# A nanobody against a PIN domain: reading the interface

The target is a PIN domain-containing protein from Gammaproteobacteria, and the sequence shown may be one domain of a larger chain. The site combines a loop near the N-terminus, its flanking helices and a helical stretch further along. The binder is a 112-residue nanobody.

Target sequence: MISIDTNILVRVLTGDDKEQAAKAKRLFLDEHIYITKTVVLETEWVLRYAYAFSAAAIAGAFVKLLGQQNVTVEDTLHVAEATKLLQKGLDFADALHLICSQNHTFVTLDKKLKTKADNAGLETVRLL

Starting nanobody: EVQLVESGGGLVQAGGSLRLSCVASGITLSNDTVAWYRQPPGNERDWVATILDGGTASADSVKGRFTVSRDNAKNTLYLQMNSLEPEDTATYYCWDIDNDIWGQGTLVTVSS

Numbering runs sequentially along each chain, without an antibody scheme. Every structure here is computed, and every binding outcome is inferred from those structures rather than measured.

## Around the target's Gly15 loop

Problem 1. Is I97L, in the binder's CDR3, an improvement over the starting design?

Solution. Yes, it is a predicted improvement, and Leu97 is carried forward. Ile97 rests against target Gly15, and its backbone hydrogen-bonds to target Lys25. Leucine keeps the Gly15 contact but drops the bond, while binder Tyr37 stops packing against Gly15. These contacts do not explain the gain.

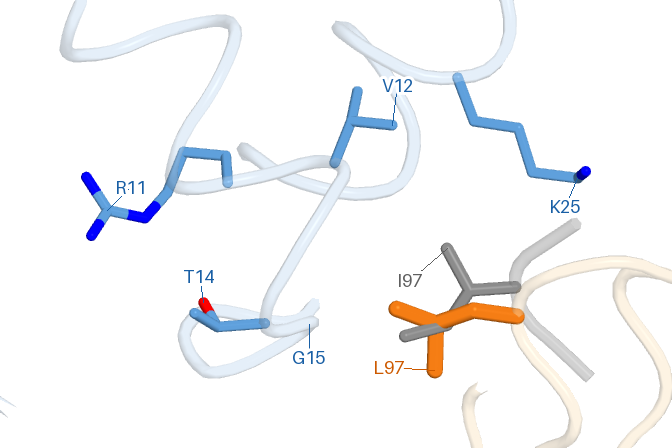
I97L near target Val12, Gly15 and Lys25, with the old side chain gray, the new one orange and target residues blue. Here and below, any dashes link polar atoms that lie close in one sampled model; the text follows the consensus of the predictions, so the two can differ.

Problem 2. True or false: the CDR2 variant T50M and the best design so far bind about equally.

Solution. False; the variant is predicted to bind far worse. Binder Thr50 lies against target Thr14 and hydrogen-bonds to its backbone. Methionine is longer and has no hydroxyl, either of which could explain why no reliable complex emerges.

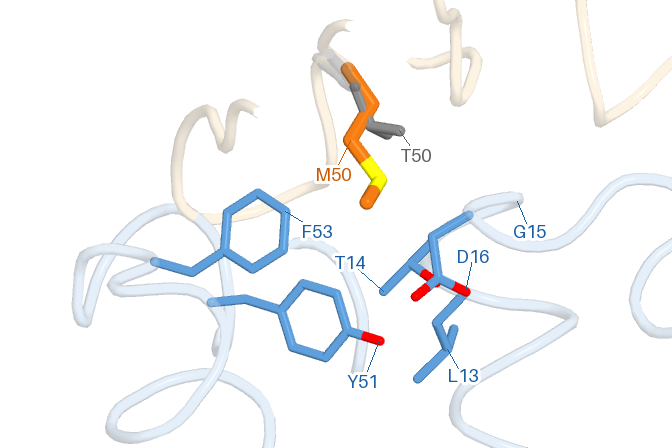
T50M laid onto the earlier design's pose, near target Leu13, Thr14 and Gly15.

Problem 3. What consequence does W95F, in CDR3, have for binding?

Solution. Predicted binding becomes much weaker, and the binder's placement is uncertain. Binder Trp95 covers target Lys18 and Ala21. Phenylalanine is also aromatic, but its smaller ring probably cannot span the same surface.

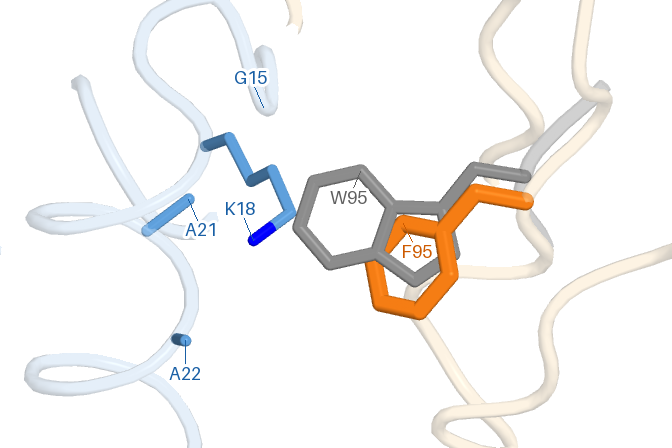
W95F beside target Gly15, Lys18, Ala21 and Ala22.

Problem 4. Does A57W, in CDR2, improve on the best design so far?

Solution. No, it is a large step backward in the prediction. The methyl group of binder Ala57 nestles against target Tyr51 and Phe53. The tryptophan variant finds no convincing fit, suggesting too little room beside those rings.

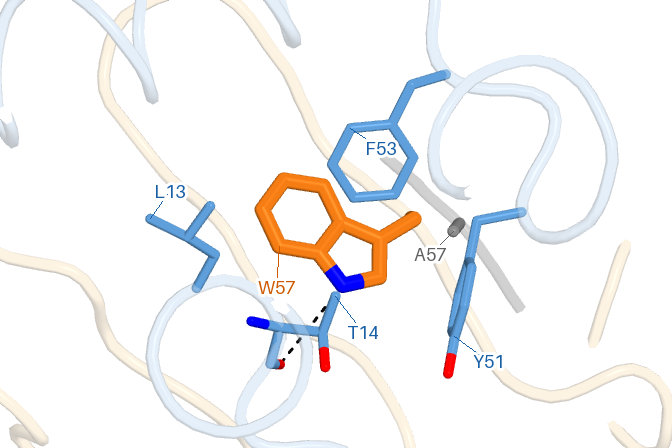
A57W beside target Tyr51 and Phe53.

Problem 5. True or false: combining N31H in CDR1 with D98S in CDR3 leaves binding about equal.

Solution. False; modelled binding is far worse, with no dependable arrangement. Binder Asn31 hydrogen-bonds through its backbone to target Lys64. Binder Asp98 forms a salt bridge with that lysine and a backbone hydrogen bond to target Lys25. Losing the negative charge is a plausible cause, but the replacements are not separated here.

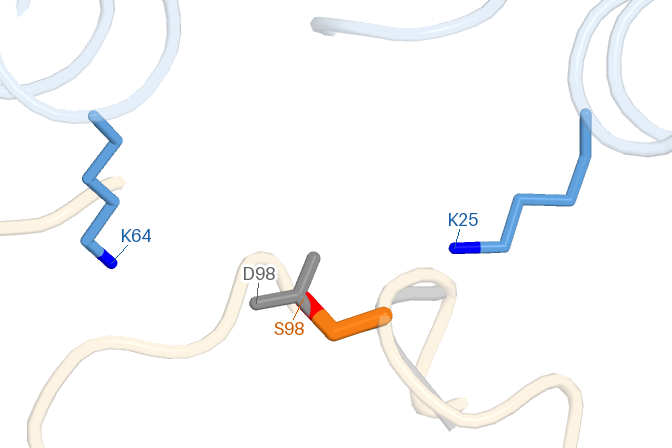
D98S with target Lys25 and Lys64.

Problem 6. What does W95Y do to binding?

Solution. Binding is expected to become much weaker. Tyrosine offers a ring and a hydroxyl where binder Trp95 meets target Lys18 and Ala21, yet the docking becomes unreliable. As with phenylalanine, a single ring seems a poor substitute for the broad indole.

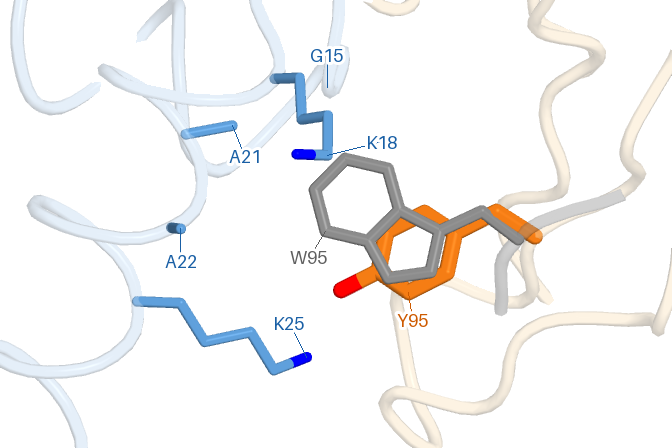
W95Y near target Lys18, Ala21 and Lys25.

## CDR1 and CDR2 against the helices

Problem 7. Is T33V, in CDR1, an improvement over the best design so far?

Solution. Yes, the prediction improves, and Val33 is kept. Binder Thr33, hydrogen-bonded to target Lys64 in the starting design, by now only grazes target Leu13 and Lys64. Valine lightly touches target Val12, Leu13 and Thr14. Binder Leu52 gains contact with target Ala61, while binder Gly54 loses its backbone hydrogen bond to target Ser54. Exchanging a hydroxyl for a methyl may suit this largely nonpolar neighbourhood.

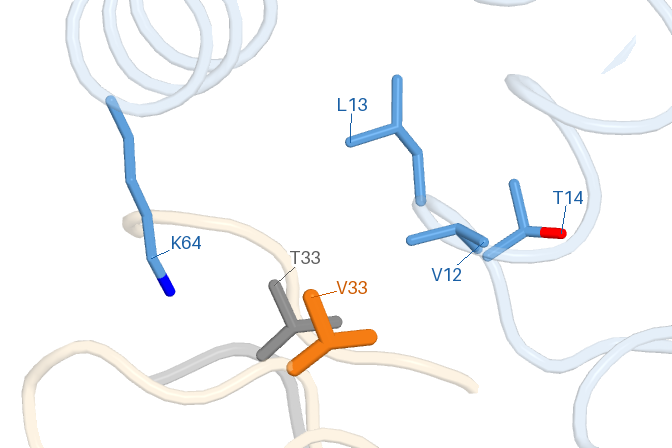
T33V among target Val12, Leu13, Thr14 and Lys64.

Problem 8. True or false: the CDR2 variant L52N binds about as well as the best design so far.

Solution. False; it is predicted to bind worse. Binder Leu52 packs against target Phe53 and Ala61. Asparagine merely brushes those residues and target Leu13 and Ala57. A polar amide is probably a poor match for this hydrophobic patch.

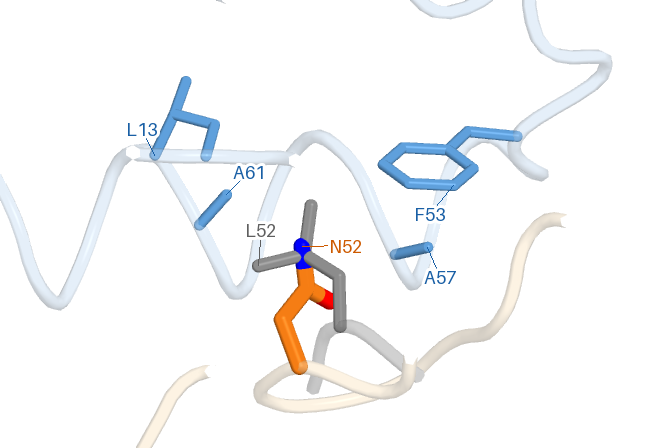
L52N facing target Leu13, Phe53, Ala57 and Ala61.

Problem 9. What consequence does D53F, in CDR2, have for binding?

Solution. Computed binding becomes stronger, and the replacement is carried forward. Binder Asp53 contacts only target Gly60, whereas phenylalanine extends over Gly60, Ala61 and Lys64. Glycine and alanine leave an open face on the helix, which a flat nonpolar ring plausibly covers better than a short carboxylate.

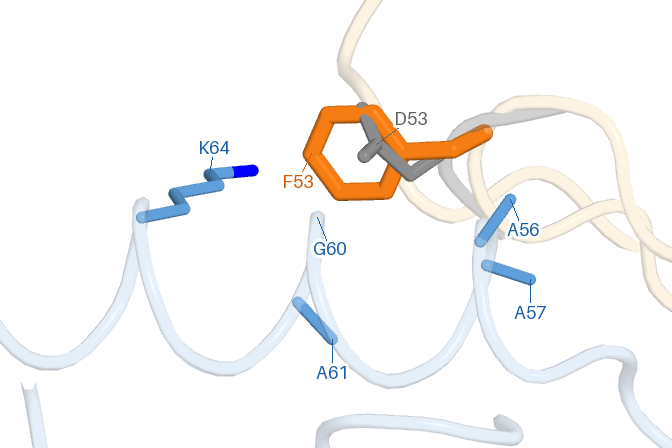
D53F over target Gly60, Ala61 and Lys64.

Problem 10. Do L52F and F53M together improve on the best design so far?

Solution. No, the pair is predicted to be on par and is not adopted. Binder Phe52 keeps leucine's contacts with target Phe53 and Ala61 and adds Leu13 and Lys64. Binder Met53 keeps target Gly60 and Lys64 but trades Ala61 for Ala57. Binder Trp47 loses contact with target Tyr51. The patch appears to accept other large nonpolar side chains, though a gain from one replacement could mask a loss from the other.

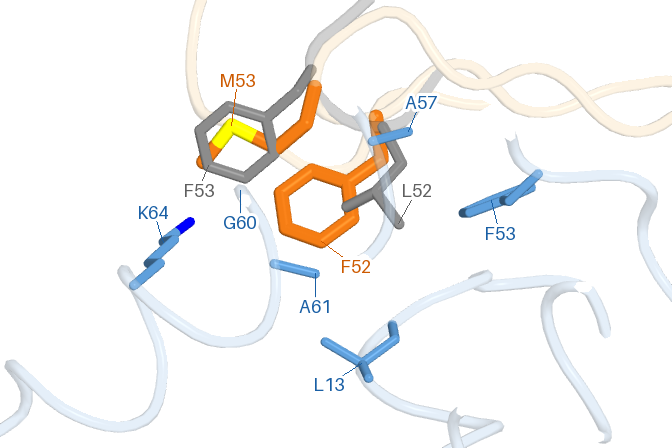
L52F and F53M against target Leu13, Phe53, Ala57, Gly60, Ala61 and Lys64.

## Around the target's Lys64 and Phe53

Problem 11. True or false: D98A makes little difference to binding.

Solution. False; predicted binding is far worse, and no trustworthy complex forms. Alanine removes the carboxylate that pairs binder Asp98 with target Lys64. Because this replacement stands alone, it supports the inference that the salt bridge is important.

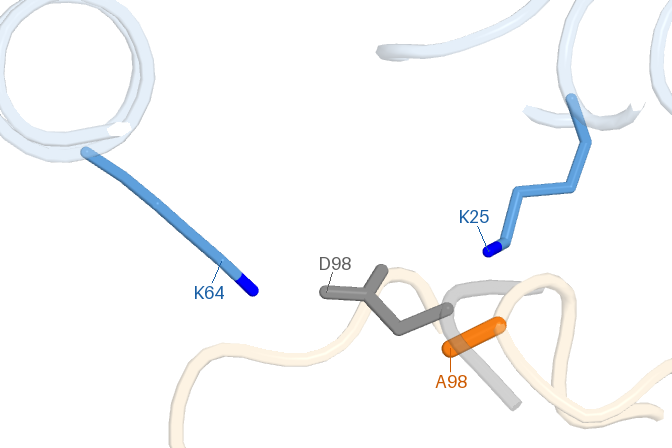
D98A near target Lys25 and Lys64.

Problem 12. How does F53G affect binding?

Solution. Modelled binding becomes weaker. Binder Phe53 covers target Gly60, Ala61 and Lys64, while glycine holds no lasting contact. Binder Leu52 picks up target Leu13 and binder Leu97 picks up target Gly15, but these apparently cannot make up for the missing ring.

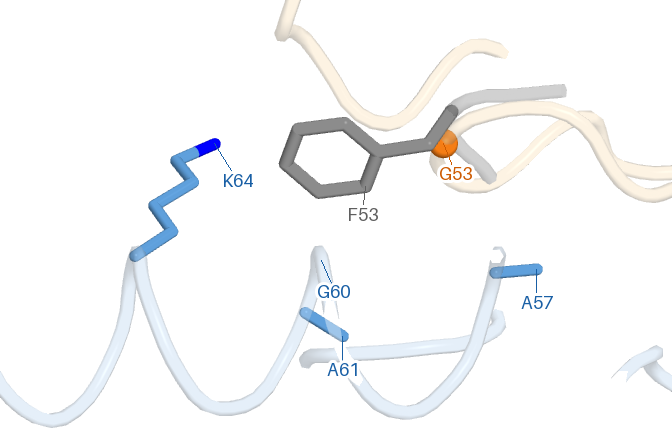
F53G opposite target Ala57, Gly60, Ala61 and Lys64.

Problem 13. Is the variant with L52G and A57G an improvement over the best design so far?

Solution. No, it is predicted to be a large step backward. Binder position 52 gives up target Phe53 and Ala61, and binder position 57 now only skims target Tyr51 and Phe53.

The rest of the interface shifts too. Binder Tyr37 and Ser58 gain hydrogen bonds to the backbones of target Asp16 and Tyr51, respectively, and binder Lys63 meets target Ala52. Meanwhile binder Val33 leaves target Leu13, and binder Tyr37 and Arg45 stop packing against target Lys18. Lost nonpolar contact and a looser CDR2 could both contribute, and neither glycine can be blamed alone.

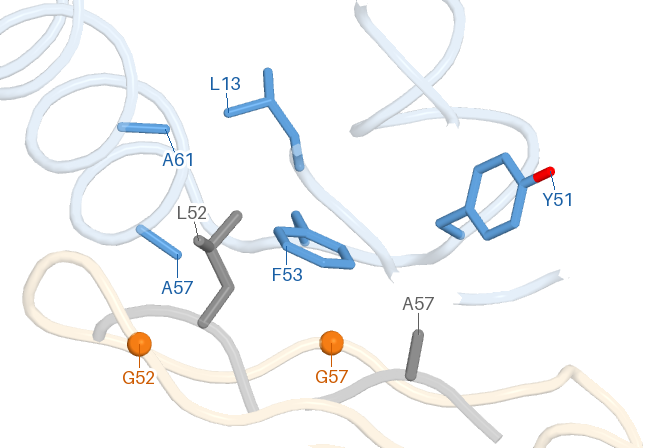
L52G and A57G near target Leu13, Tyr51, Phe53 and Ala61.

Problem 14. True or false: G55I in CDR2 plus W95Q in CDR3 gives about equal binding.

Solution. False; the variant is expected to bind far worse and has no well-defined position. Binder Gly55 sits at the edge of target Phe53, Ser54 and Ala57, where isoleucine adds bulk. Binder Trp95 covers target Gly15, Lys18 and Ala21, and glutamine removes its ring system. Earlier results make the tryptophan's loss a likely cause, leaving the effect of Ile55 unknown.

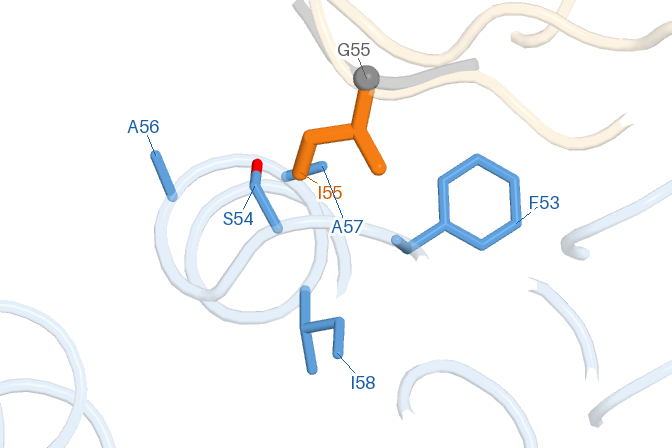
G55I laid onto the earlier design's pose, near target Phe53, Ser54 and Ala57.

## CDR3 and its neighbours across the interface

Problem 15. What consequence do A57Q and L97I together have for binding?

Solution. Predicted binding becomes much weaker, without a credible docking. Binder Ala57 fits against target Tyr51 and Phe53, and binder Leu97 now lies against target Val12 and Ala21. Isoleucine was tolerated in the starting design, so suspicion falls on the longer, polar glutamine, although this design does not isolate it.

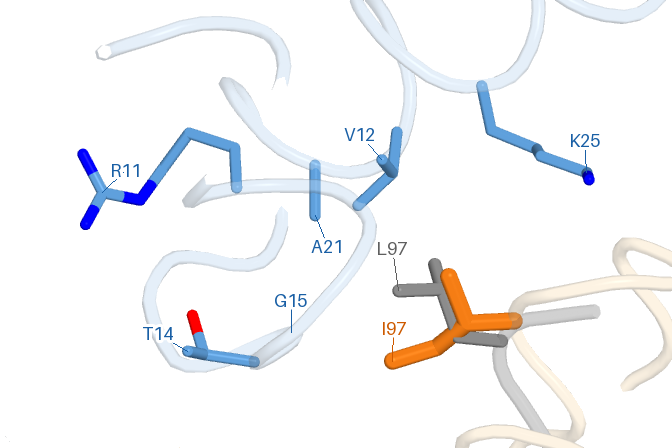
L97I near target Val12, Gly15, Ala21 and Lys25.

Problem 16. Do D98S and D100Y, both in CDR3, improve on the best design so far?

Solution. No, they are a large computed step backward, and the complex is left unresolved. Binder Asp98 pairs with target Lys64, while binder Asp100 has only a glancing contact with target Arg26. Both negative charges disappear from beside a positive surface. The result agrees with D98A but says little about Tyr100 itself.

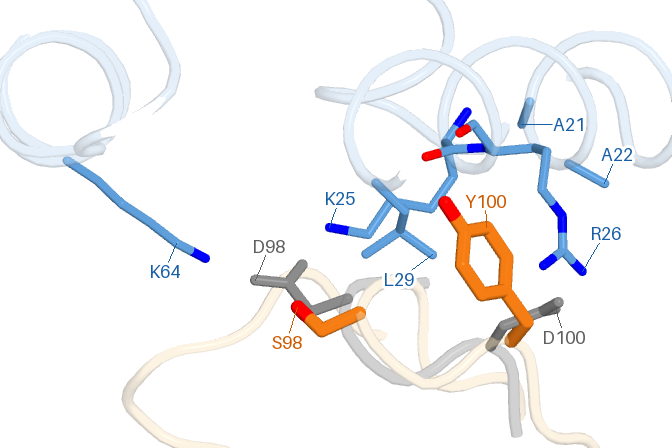
D98S and D100Y laid onto the earlier design's pose, near target Lys25, Arg26 and Lys64.

Problem 17. True or false: the variant with L52I and L97N binds about as well as the best design so far.

Solution. False; it is predicted to bind far worse, with no secure placement. Isoleucine changes the branching where binder Leu52 meets target Phe53 and Ala61. Asparagine brings an amide to where binder Leu97 meets the nonpolar target Val12 and Ala21. Either mismatch could be responsible.

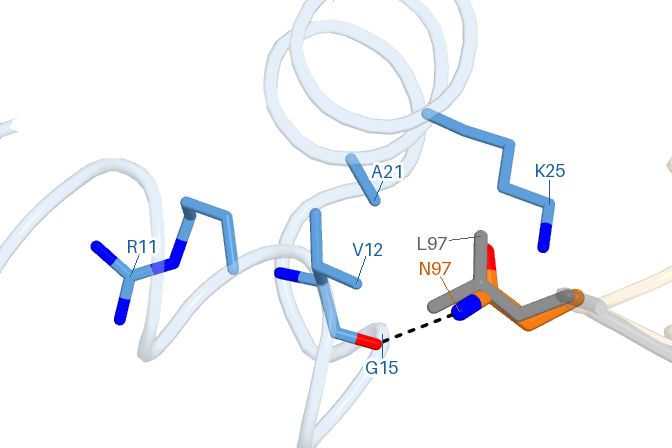
L97N near target Val12, Gly15 and Ala21.

Problem 18. What does T50I do to binding?

Solution. Modelled binding becomes much weaker, and the binder cannot be positioned reliably. Isoleucine shares the branching of binder Thr50 but is larger and lacks the hydroxyl to bond with the backbone of target Thr14. Together with T50M, this suggests a need for a small polar side chain, without separating size from hydrogen bonding.

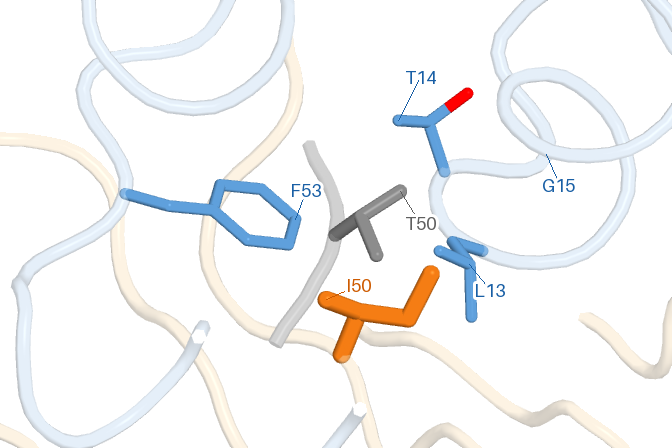
T50I beside target Leu13, Thr14, Gly15 and Phe53.

Problem 19. Is the variant with N31D and L97V an improvement over the best design so far?

Solution. Yes, it is a predicted improvement, and both replacements are kept. Binder Asp31 retains asparagine's backbone hydrogen bond to target Lys64 and adds a negative charge nearby. Binder Val97 rests on target Gly15, where leucine rested on Val12 and Ala21. Charge attraction or a more compact fit could help, but the credit cannot be divided.

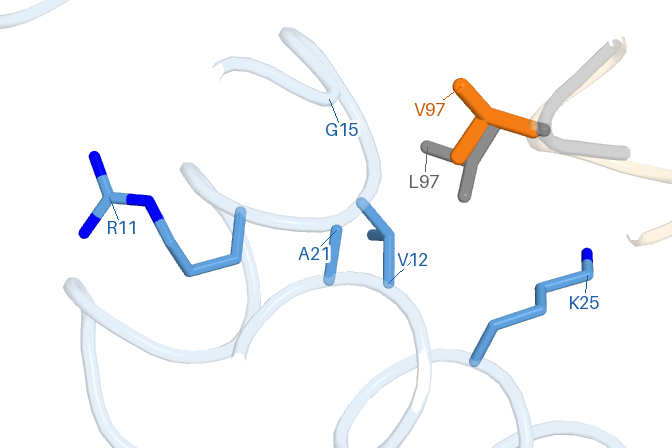
L97V near target Val12, Gly15, Ala21 and Lys25.

## The whole interface

The design from Problem 19 is the best overall. It differs from the start by N31D, T33V, D53F and I97V, is predicted to bind far better, and has a confidently modelled interface.

Final nanobody: EVQLVESGGGLVQAGGSLRLSCVASGITLSDDVVAWYRQPPGNERDWVATILFGGTASADSVKGRFTVSRDNAKNTLYLQMNSLEPEDTATYYCWDVDNDIWGQGTLVTVSS

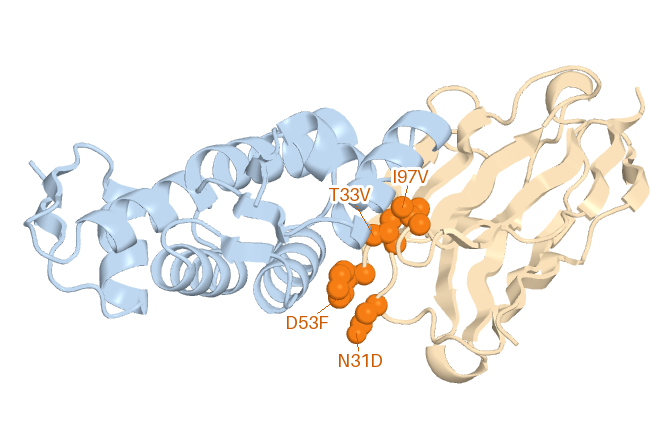
The final complex, with the target pale blue, the binder pale orange and side chains that differ from the start as orange spheres.

The predictions favor keeping binder Trp95 across target Gly15, Lys18, Ala21 and Ala22, Thr50 bonded to the backbone of target Thr14, and Asp98, which in the final model forms salt bridges with target Lys25 and Lys64. The binder's framework also contributes, though it is never varied: Tyr37 hydrogen-bonds to the target backbone at Gly15, Asp17 and Lys18, Arg45 and Trp102 lie against target Lys18, and Trp47 lies against target Asp16.

Around these, they favor nonpolar side chains sized to the surface. Binder Val33 suits target Leu13 and Thr14, Leu52 suits target Phe53 and Ala61, and binder Phe53 covers the helix face at target Gly60, Ala61 and Lys64. Binder position 57 does best with alanine beside target Tyr51 and Phe53. An aliphatic residue fits binder position 97, with valine favored in company with Asp31.

They disfavor smaller rings at binder position 95, larger nonpolar residues at 50, loss of the acid at 98, bulk at 57, asparagine at 52, and stripping CDR2's packing side chains down to glycine.